Researcher: The target is an acetyltransferase from Bacteroidota: MLREGIDQWDQEYPNNIVLNQDIDEGQAYIYEEHGVVLAYMALNEKCDEEYNDLNWHTNIPFLVIHRLYVKPTAQGSGISSKMIRYAEQYAHEHKYQSIRFDAFSLNETANAVYLKKGYNLVGTVCFRKGVFNCYEKSI

The starting minibinder is: SSARIAQILQIDADEPLTDERKRRLDEFLEEMAQALPDAPTTRVGGEEISIAEAALRLLRSGAPPAEVRNALARYFAEFFGLPDFDADR

Backbone model:
């Protein structure tokens, strides 16, 4: 009974493939308050082929932040900064040389925050939505 | 304090969950199921329950790990309002 309903909905959400991979590989992280999920990210060493053409300043291993998302009603409360700080501590503890990620270039507030936090703009890549700024910070 | 960042425990679809991982996942799902008045829901047997509760029931009934993982992935997809979630960029 439970399985039939859940299985059917999983087939209707193709983006579930990526989220299933995050969980399958132990790479999903959440920010929660009293059991209420307010943000999500994935941490791994995967990057798109477009990253290969950029002049990154650090060697392997590097950690990548993916799918950093804060629930709209919780935006502007510093949650994304806490998630990034967690990733930085994780990278330090696990001996990564740097953190890398990209952000939509038109998200001016987020891009300004990353620069202020000491991330360096390495270059840009173009994905479905448009141009993304690529950032790197040495750990 | 009341806020934390937590890793979602790995659920490898092709491997049985160890007893320790089952216990930790059970605790995590139970907290989610109990705390979320506006959490994503699903209908099971005519009952509307949170997707976290559905995942918990799958775990406790001994469902394959892939089914528990799929329920969690669906929870996050609904949480993010897919298909507009930026997973595909």
């Amino acid at each position: 009974m439970l399985r039939e309903g859940i299985d059917q909905w999983d087939q209707e959400y193709p983006n579930n493939i990526v989220l299933n991979q995050d969980i399958d590989e132990g790479q999903a992280y959440i920010y929660e308050e009293h059991g209420v999920v307010l943000a999500y990210m994935a941490l791994n060493e995967k990057c798109d082929e477009e990253y290969n053409d950029l002049n990154w300043h650090t060697n392997i291993p590097f950690l990548v932040i993916h799918r950093l998302y804060v629930k709209p009603t919780a935006q502007g409360s510093g949650i994304s900064s806490k998630m990034i700080r967690y990733a930085e501590q994780y990278a330090h503890e696990h001996k990564y040389q740097s953190i890398r990620f990209d952000a939509f270039s038109l998200n001016e507030t987020a891009n300004a925050v990353y620069l202020k936090k000491g991330y360096n703009l390495v270059g840009t890549v173009c994905f479905r939505k448009g141009v993304f700024n690529c950032y790197e910070k040495s750990i | 304090s009341s806020a934390r960042i937590a890793q979602i425990l790995q659920i490898d679809a092709d491997e049985p969950l160890t007893d320790e991982r089952k216990r930790r996942l059970d605790e995590f799902l139970e907290e989610m199921a109990q705390a979320l008045p506006d959490a994503p829901t699903t209908r099971v047997g005519g009952e509307e329950i949170s997707i976290a509760e559905a995942a918990l029931r799958l775990l406790r009934s001994g469902a394959p790990p892939a089914e528990v993982r799929n329920a969690l992935a669906r929870y996050f997809a609904e949480f993010f309002g897919l298909p507009d979630f930026d997973a595909d960029r």

Modeller: All structures and binding effects here are inferred by computation, not observed.

Researcher: What does L72W do? Leu72, in the binder's third helix, just grazes target Ile23.

Modeller: The mutant ranks far worse than the starting design. It cannot be placed reliably on the target, so its contacts are unknown. Tryptophan may be too bulky here.

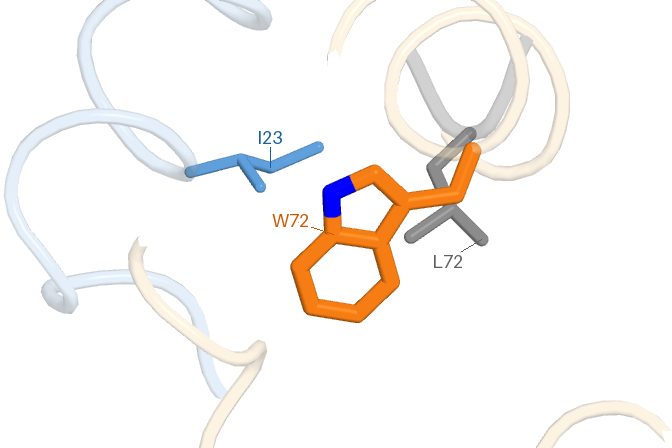
L72W is overlaid on the earlier pose near target Ile23, with the old side chain gray, the new one orange and target residues blue. Throughout, dashed lines are the polar contacts of just the one model drawn; the description keeps to bonds found in a majority of the models.

Researcher: And A6V? Ala6, in the binder's first strand, shares a backbone hydrogen bond with target Ile30.

Modeller: Predicted affinity rises, and this becomes the working design. The hydrogen bond is unchanged, but valine favors strand conformations and may steady the pairing.

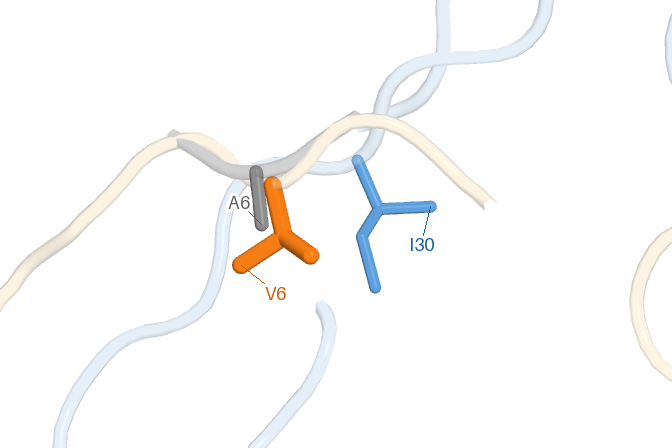
A6V is shown with target Ile30.

Researcher: Next door, Gln7 hydrogen-bonds to the backbone of target Gly26 and rests against Tyr29. How does Q7R fare?

Modeller: It ranks lower than the working design. Arginine keeps both interactions, so the local contacts do not explain the drop.

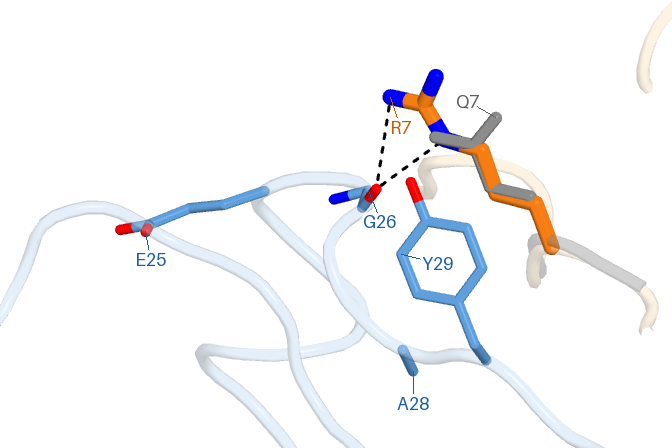
Q7R is shown with target Glu25, Gly26, Ala28 and Tyr29.

Researcher: What about A35L, where a binder loop alanine brushes target Gly35?

Modeller: It comes out behind in the prediction. Leucine reaches target Gly35 and Val37, but binder Glu67 loses its salt bridge to target Arg3. The added bulk may alter how the binder sits.

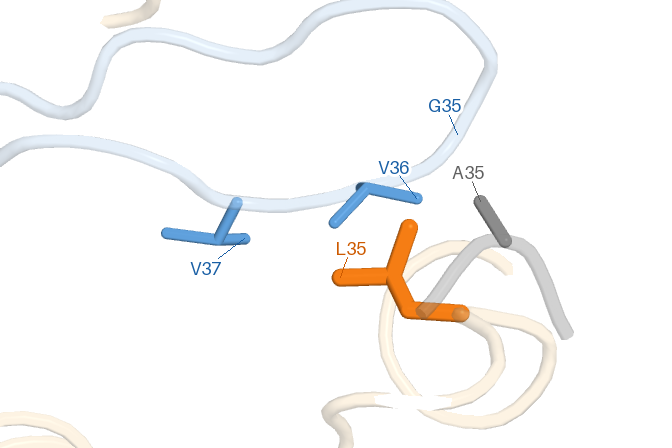
A35L is shown with target Gly35, Val36 and Val37.

Researcher: D84V+F85H changes the binder's tail. Asp84 has no lasting contact, while Phe85 lies against target Leu19, Tyr40 and Arg67.

Modeller: Predicted affinity falls. Val84 meets target Asn16, while His85 touches target Asn15 and Ile17 and hydrogen-bonds with Gln11 and Asn16. The relocated tail may fit less well, though neither mutation can be blamed alone.

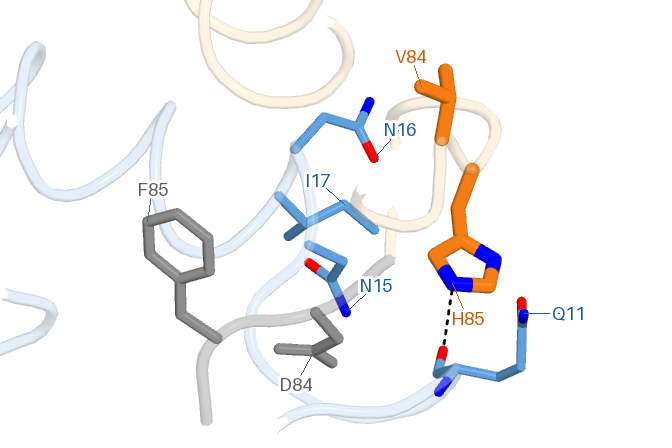
D84V+F85H is shown with target Gln11, Asn15, Asn16 and Ile17.

Researcher: And L36P+F85A, replacing that same phenylalanine along with a loop leucine that has no regular target partner?

Modeller: The ranking is about level, so the working design stays. Pro36 contacts target Val36, and Ala85 contacts target Val18. The aromatic ring may be dispensable, or the two effects may cancel.

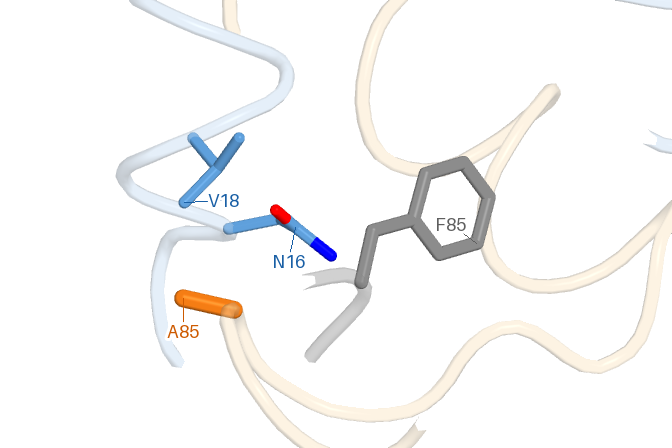
F85A is shown with target Asn16 and Val18.

Researcher: In the binder's third helix, Ala77 only skims target Leu19. What does A77L give?

Modeller: The mutant ranks worse. Leucine settles against target Asn16 and Leu19, but binder Thr42 and Phe79 lose target Trp9 and Lys71, respectively. A small residue probably lets the surrounding surfaces fit together.

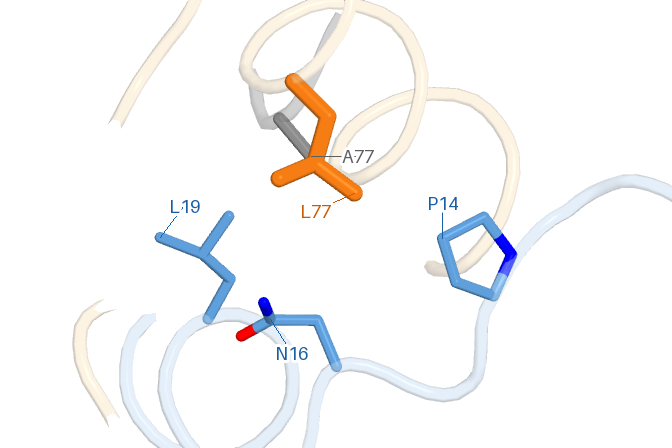
A77L is shown with target Pro14, Asn16 and Leu19.

Researcher: What about R89D? The binder's terminal arginine forms salt bridges with target Asp48 and Asp102, leans on Phe127 and Phe132, and shares a backbone hydrogen bond with Arg128.

Modeller: Predicted affinity decreases. Aspartate finds no stable partner, and the binder shifts. That acidic patch likely needs a positive charge and repels a negative one.

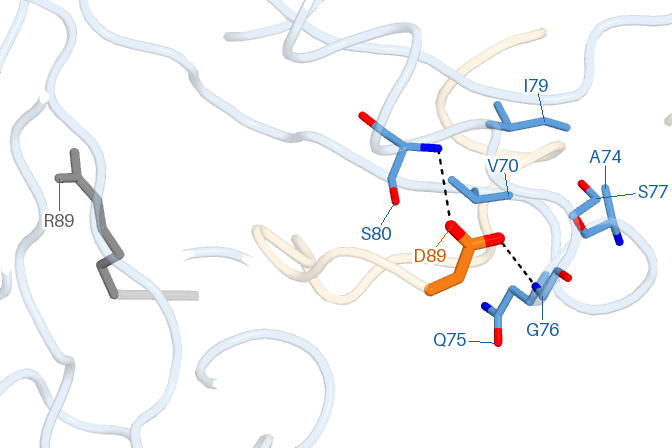
R89D is shown with target residues including Val70, Gln75, Ser77 and Ile79.

Researcher: Arg74, in the binder's third helix, lies against target Trp9 and Tyr13. How does R74D do?

Modeller: It ranks lower. Aspartate leaves both rings and hydrogen-bonds to target Asn16, while other binder contacts with target Ile6 and Trp9 disappear. A short, charged group may suit this aromatic surface poorly.

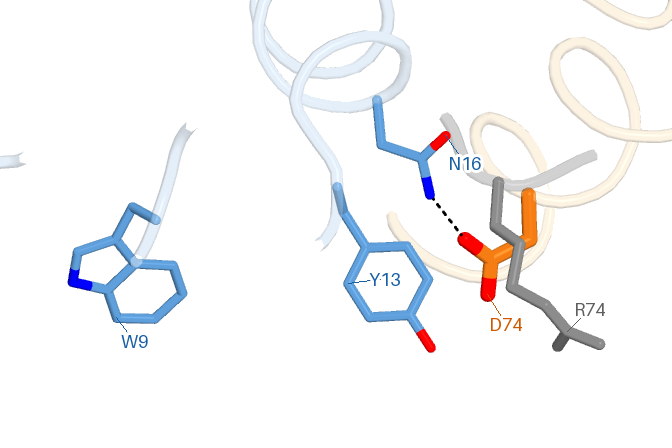
R74D is shown with target Trp9, Tyr13 and Asn16.

Researcher: And R74Q, replacing the same arginine beside those rings?

Modeller: Predicted affinity is essentially unchanged, and Arg74 stays. Glutamine holds no persistent contact, and the same contacts with target Ile6 and Trp9 vanish. Aspartate's penalty therefore seems to come from its charge or weak helix preference more than from lost packing.

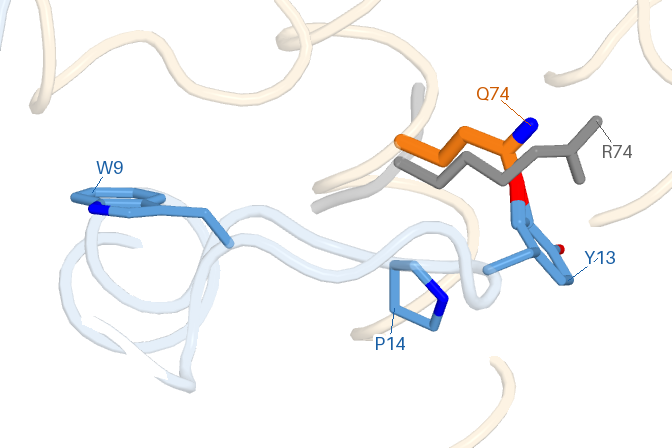
R74Q is shown with target Trp9, Tyr13 and Pro14.

Researcher: Further along that helix, Phe80 contacts target Tyr40 and Tyr69, and its backbone hydrogen-bonds to the latter. What happens with F80H?

Modeller: This mutant comes out behind in the prediction. Histidine moves to target Val36 and Val37, and binder Phe76 loses target Ile23 and Tyr40. A smaller, polar ring probably cannot hold this hydrophobic cluster together.

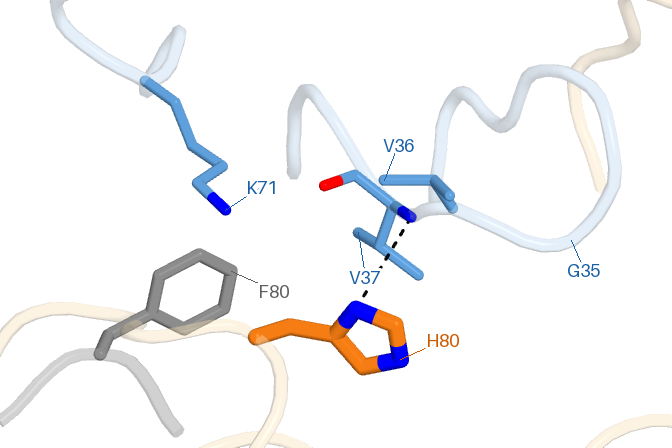
F80H is shown with target Gly35, Val36, Val37 and Lys71.

Researcher: What of I5D+E67R? Ile5, on the binder's first strand, nestles against target Tyr31, Met83 and Tyr86. Glu67, in its third helix, forms a salt bridge with target Arg3 but sits near Asp10.

Modeller: The pair ranks worse. Arg67 gains a salt bridge to target Asp10 and hydrogen bonds to the backbone of Ile6 and Asp7. Binder Asp5 merely grazes target Ile30, whose backbone partner slips from binder Val6 to Gln7. Losing the hydrophobic anchor plausibly outweighs the gains, but neither mutation is isolated.

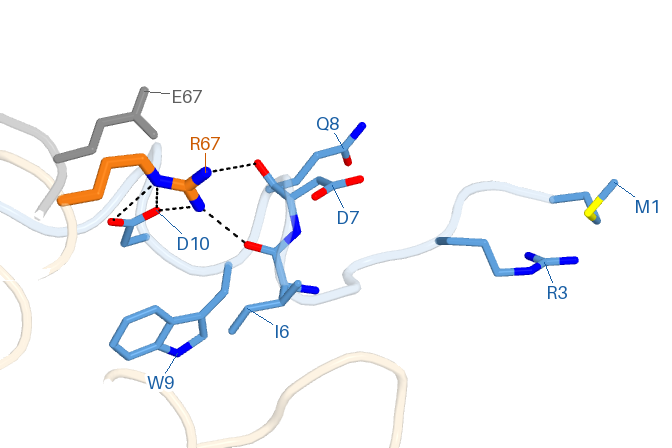
E67R is shown with target residues including Arg3, Ile6, Asp7 and Asp10.

Researcher: And F79L? Phe79, in the binder's third helix, touches target Val37 and Lys71.

Modeller: Predicted affinity increases, and F79L joins A6V in the working design. Leucine keeps both contacts, and binder Phe80 now also reaches target Val37. A smaller hydrophobic residue may leave its neighbor more room.

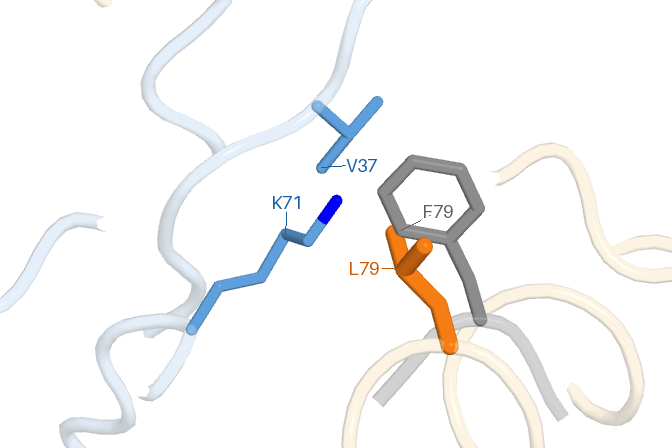
F79L is shown with target Val37 and Lys71.

Researcher: In this design, binder Phe85 rests on target Val18, Leu19, Arg67 and Tyr69. What does F85G do?

Modeller: It ranks higher and is carried forward. Glycine only brushes target Asn16 and Val18, so contacts do not explain the gain. Its flexibility may let the tail settle in a way histidine and alanine cannot, although both of those come with a second mutation.

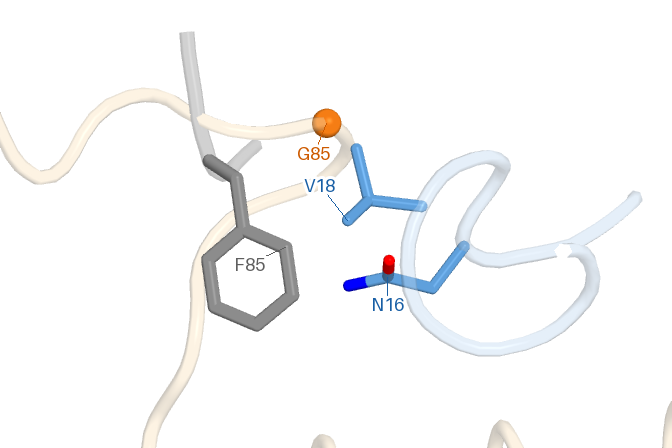
F85G is shown with target Asn16 and Val18.

Researcher: Glu78, in the binder's third helix, has no consistent target contact. How about E78F?

Modeller: Predicted affinity falls sharply. Phenylalanine reaches target Tyr13, while binder Asp88 loses its hydrogen bond to target Tyr69. That hardly explains so large a drop, and the binder itself may need a polar residue here.

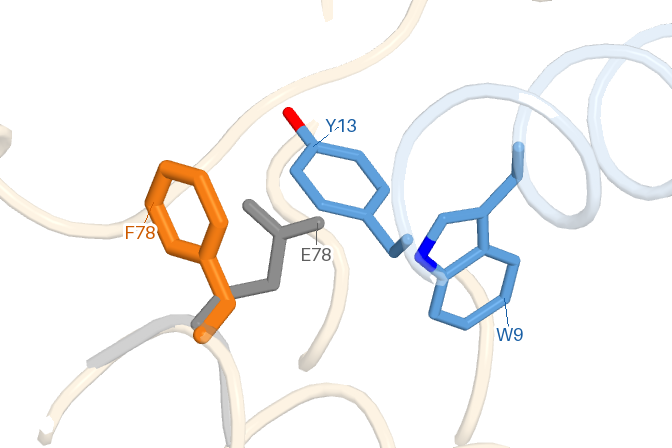
E78F is shown with target Trp9 and Tyr13.

Researcher: And D12R+E31R? Asp12, in a binder loop, sits near target Asp24. Glu31, in the binder's first helix, is close to target Glu32 and touches His34 and Gly35.

Modeller: The mutant comes out ahead in the prediction, and both mutations are kept. Arg12 lies against target Asp24, while Arg31 forms a salt bridge with target Glu32 and still touches Gly35. Relieving two like-charge repulsions probably helps, though each mutation's share is unknown.

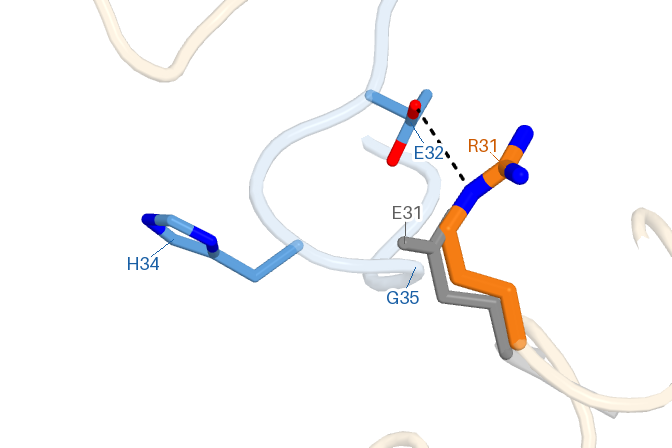
E31R is shown with target Glu32, His34 and Gly35.

Researcher: Which design is best overall?

Modeller: A6V+D12R+E31R+F79L+F85G, which ranks far better than the start in the prediction: SSARIVQILQIRADEPLTDERKRRLDEFLERMAQALPDAPTTRVGGEEISIAEAALRLLRSGAPPAEVRNALARYFAELFGLPDGDADR

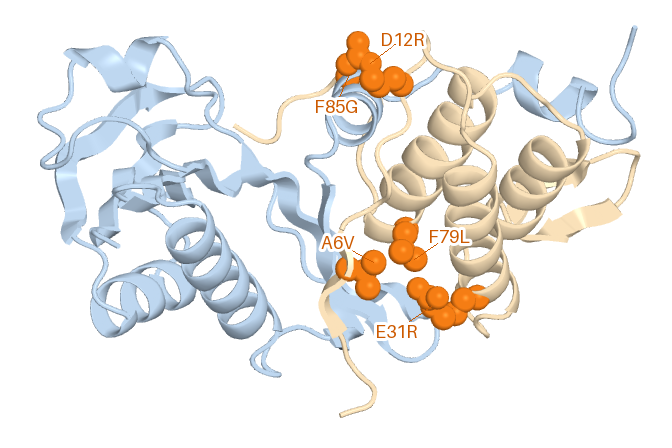
The final complex shows the target in pale blue and the binder in pale orange, with side chains that differ from the start as orange spheres.

Researcher: What does this target want from a binder?

Modeller: The predictions favor a strand paired with target Ala28, Ile30 and Glu32, with valine at binder position 6 and probably a hydrophobic anchor at 5. In the binder's third helix, they favor Phe76, Leu79 and Phe80 over the surface around target Val37, Tyr40 and Lys71. They also favor Arg89 against target Asp48 and Asp102 and, taken together, Arg12 and Arg31 facing target Asp24 and Glu32.

Elsewhere on the binder, they prefer alanine to leucine at 35 and 77, and glycine at 85. They disfavor arginine at 7, aspartate at 74 or 89, histidine at 80 and, most strongly, tryptophan at 72 and phenylalanine at 78.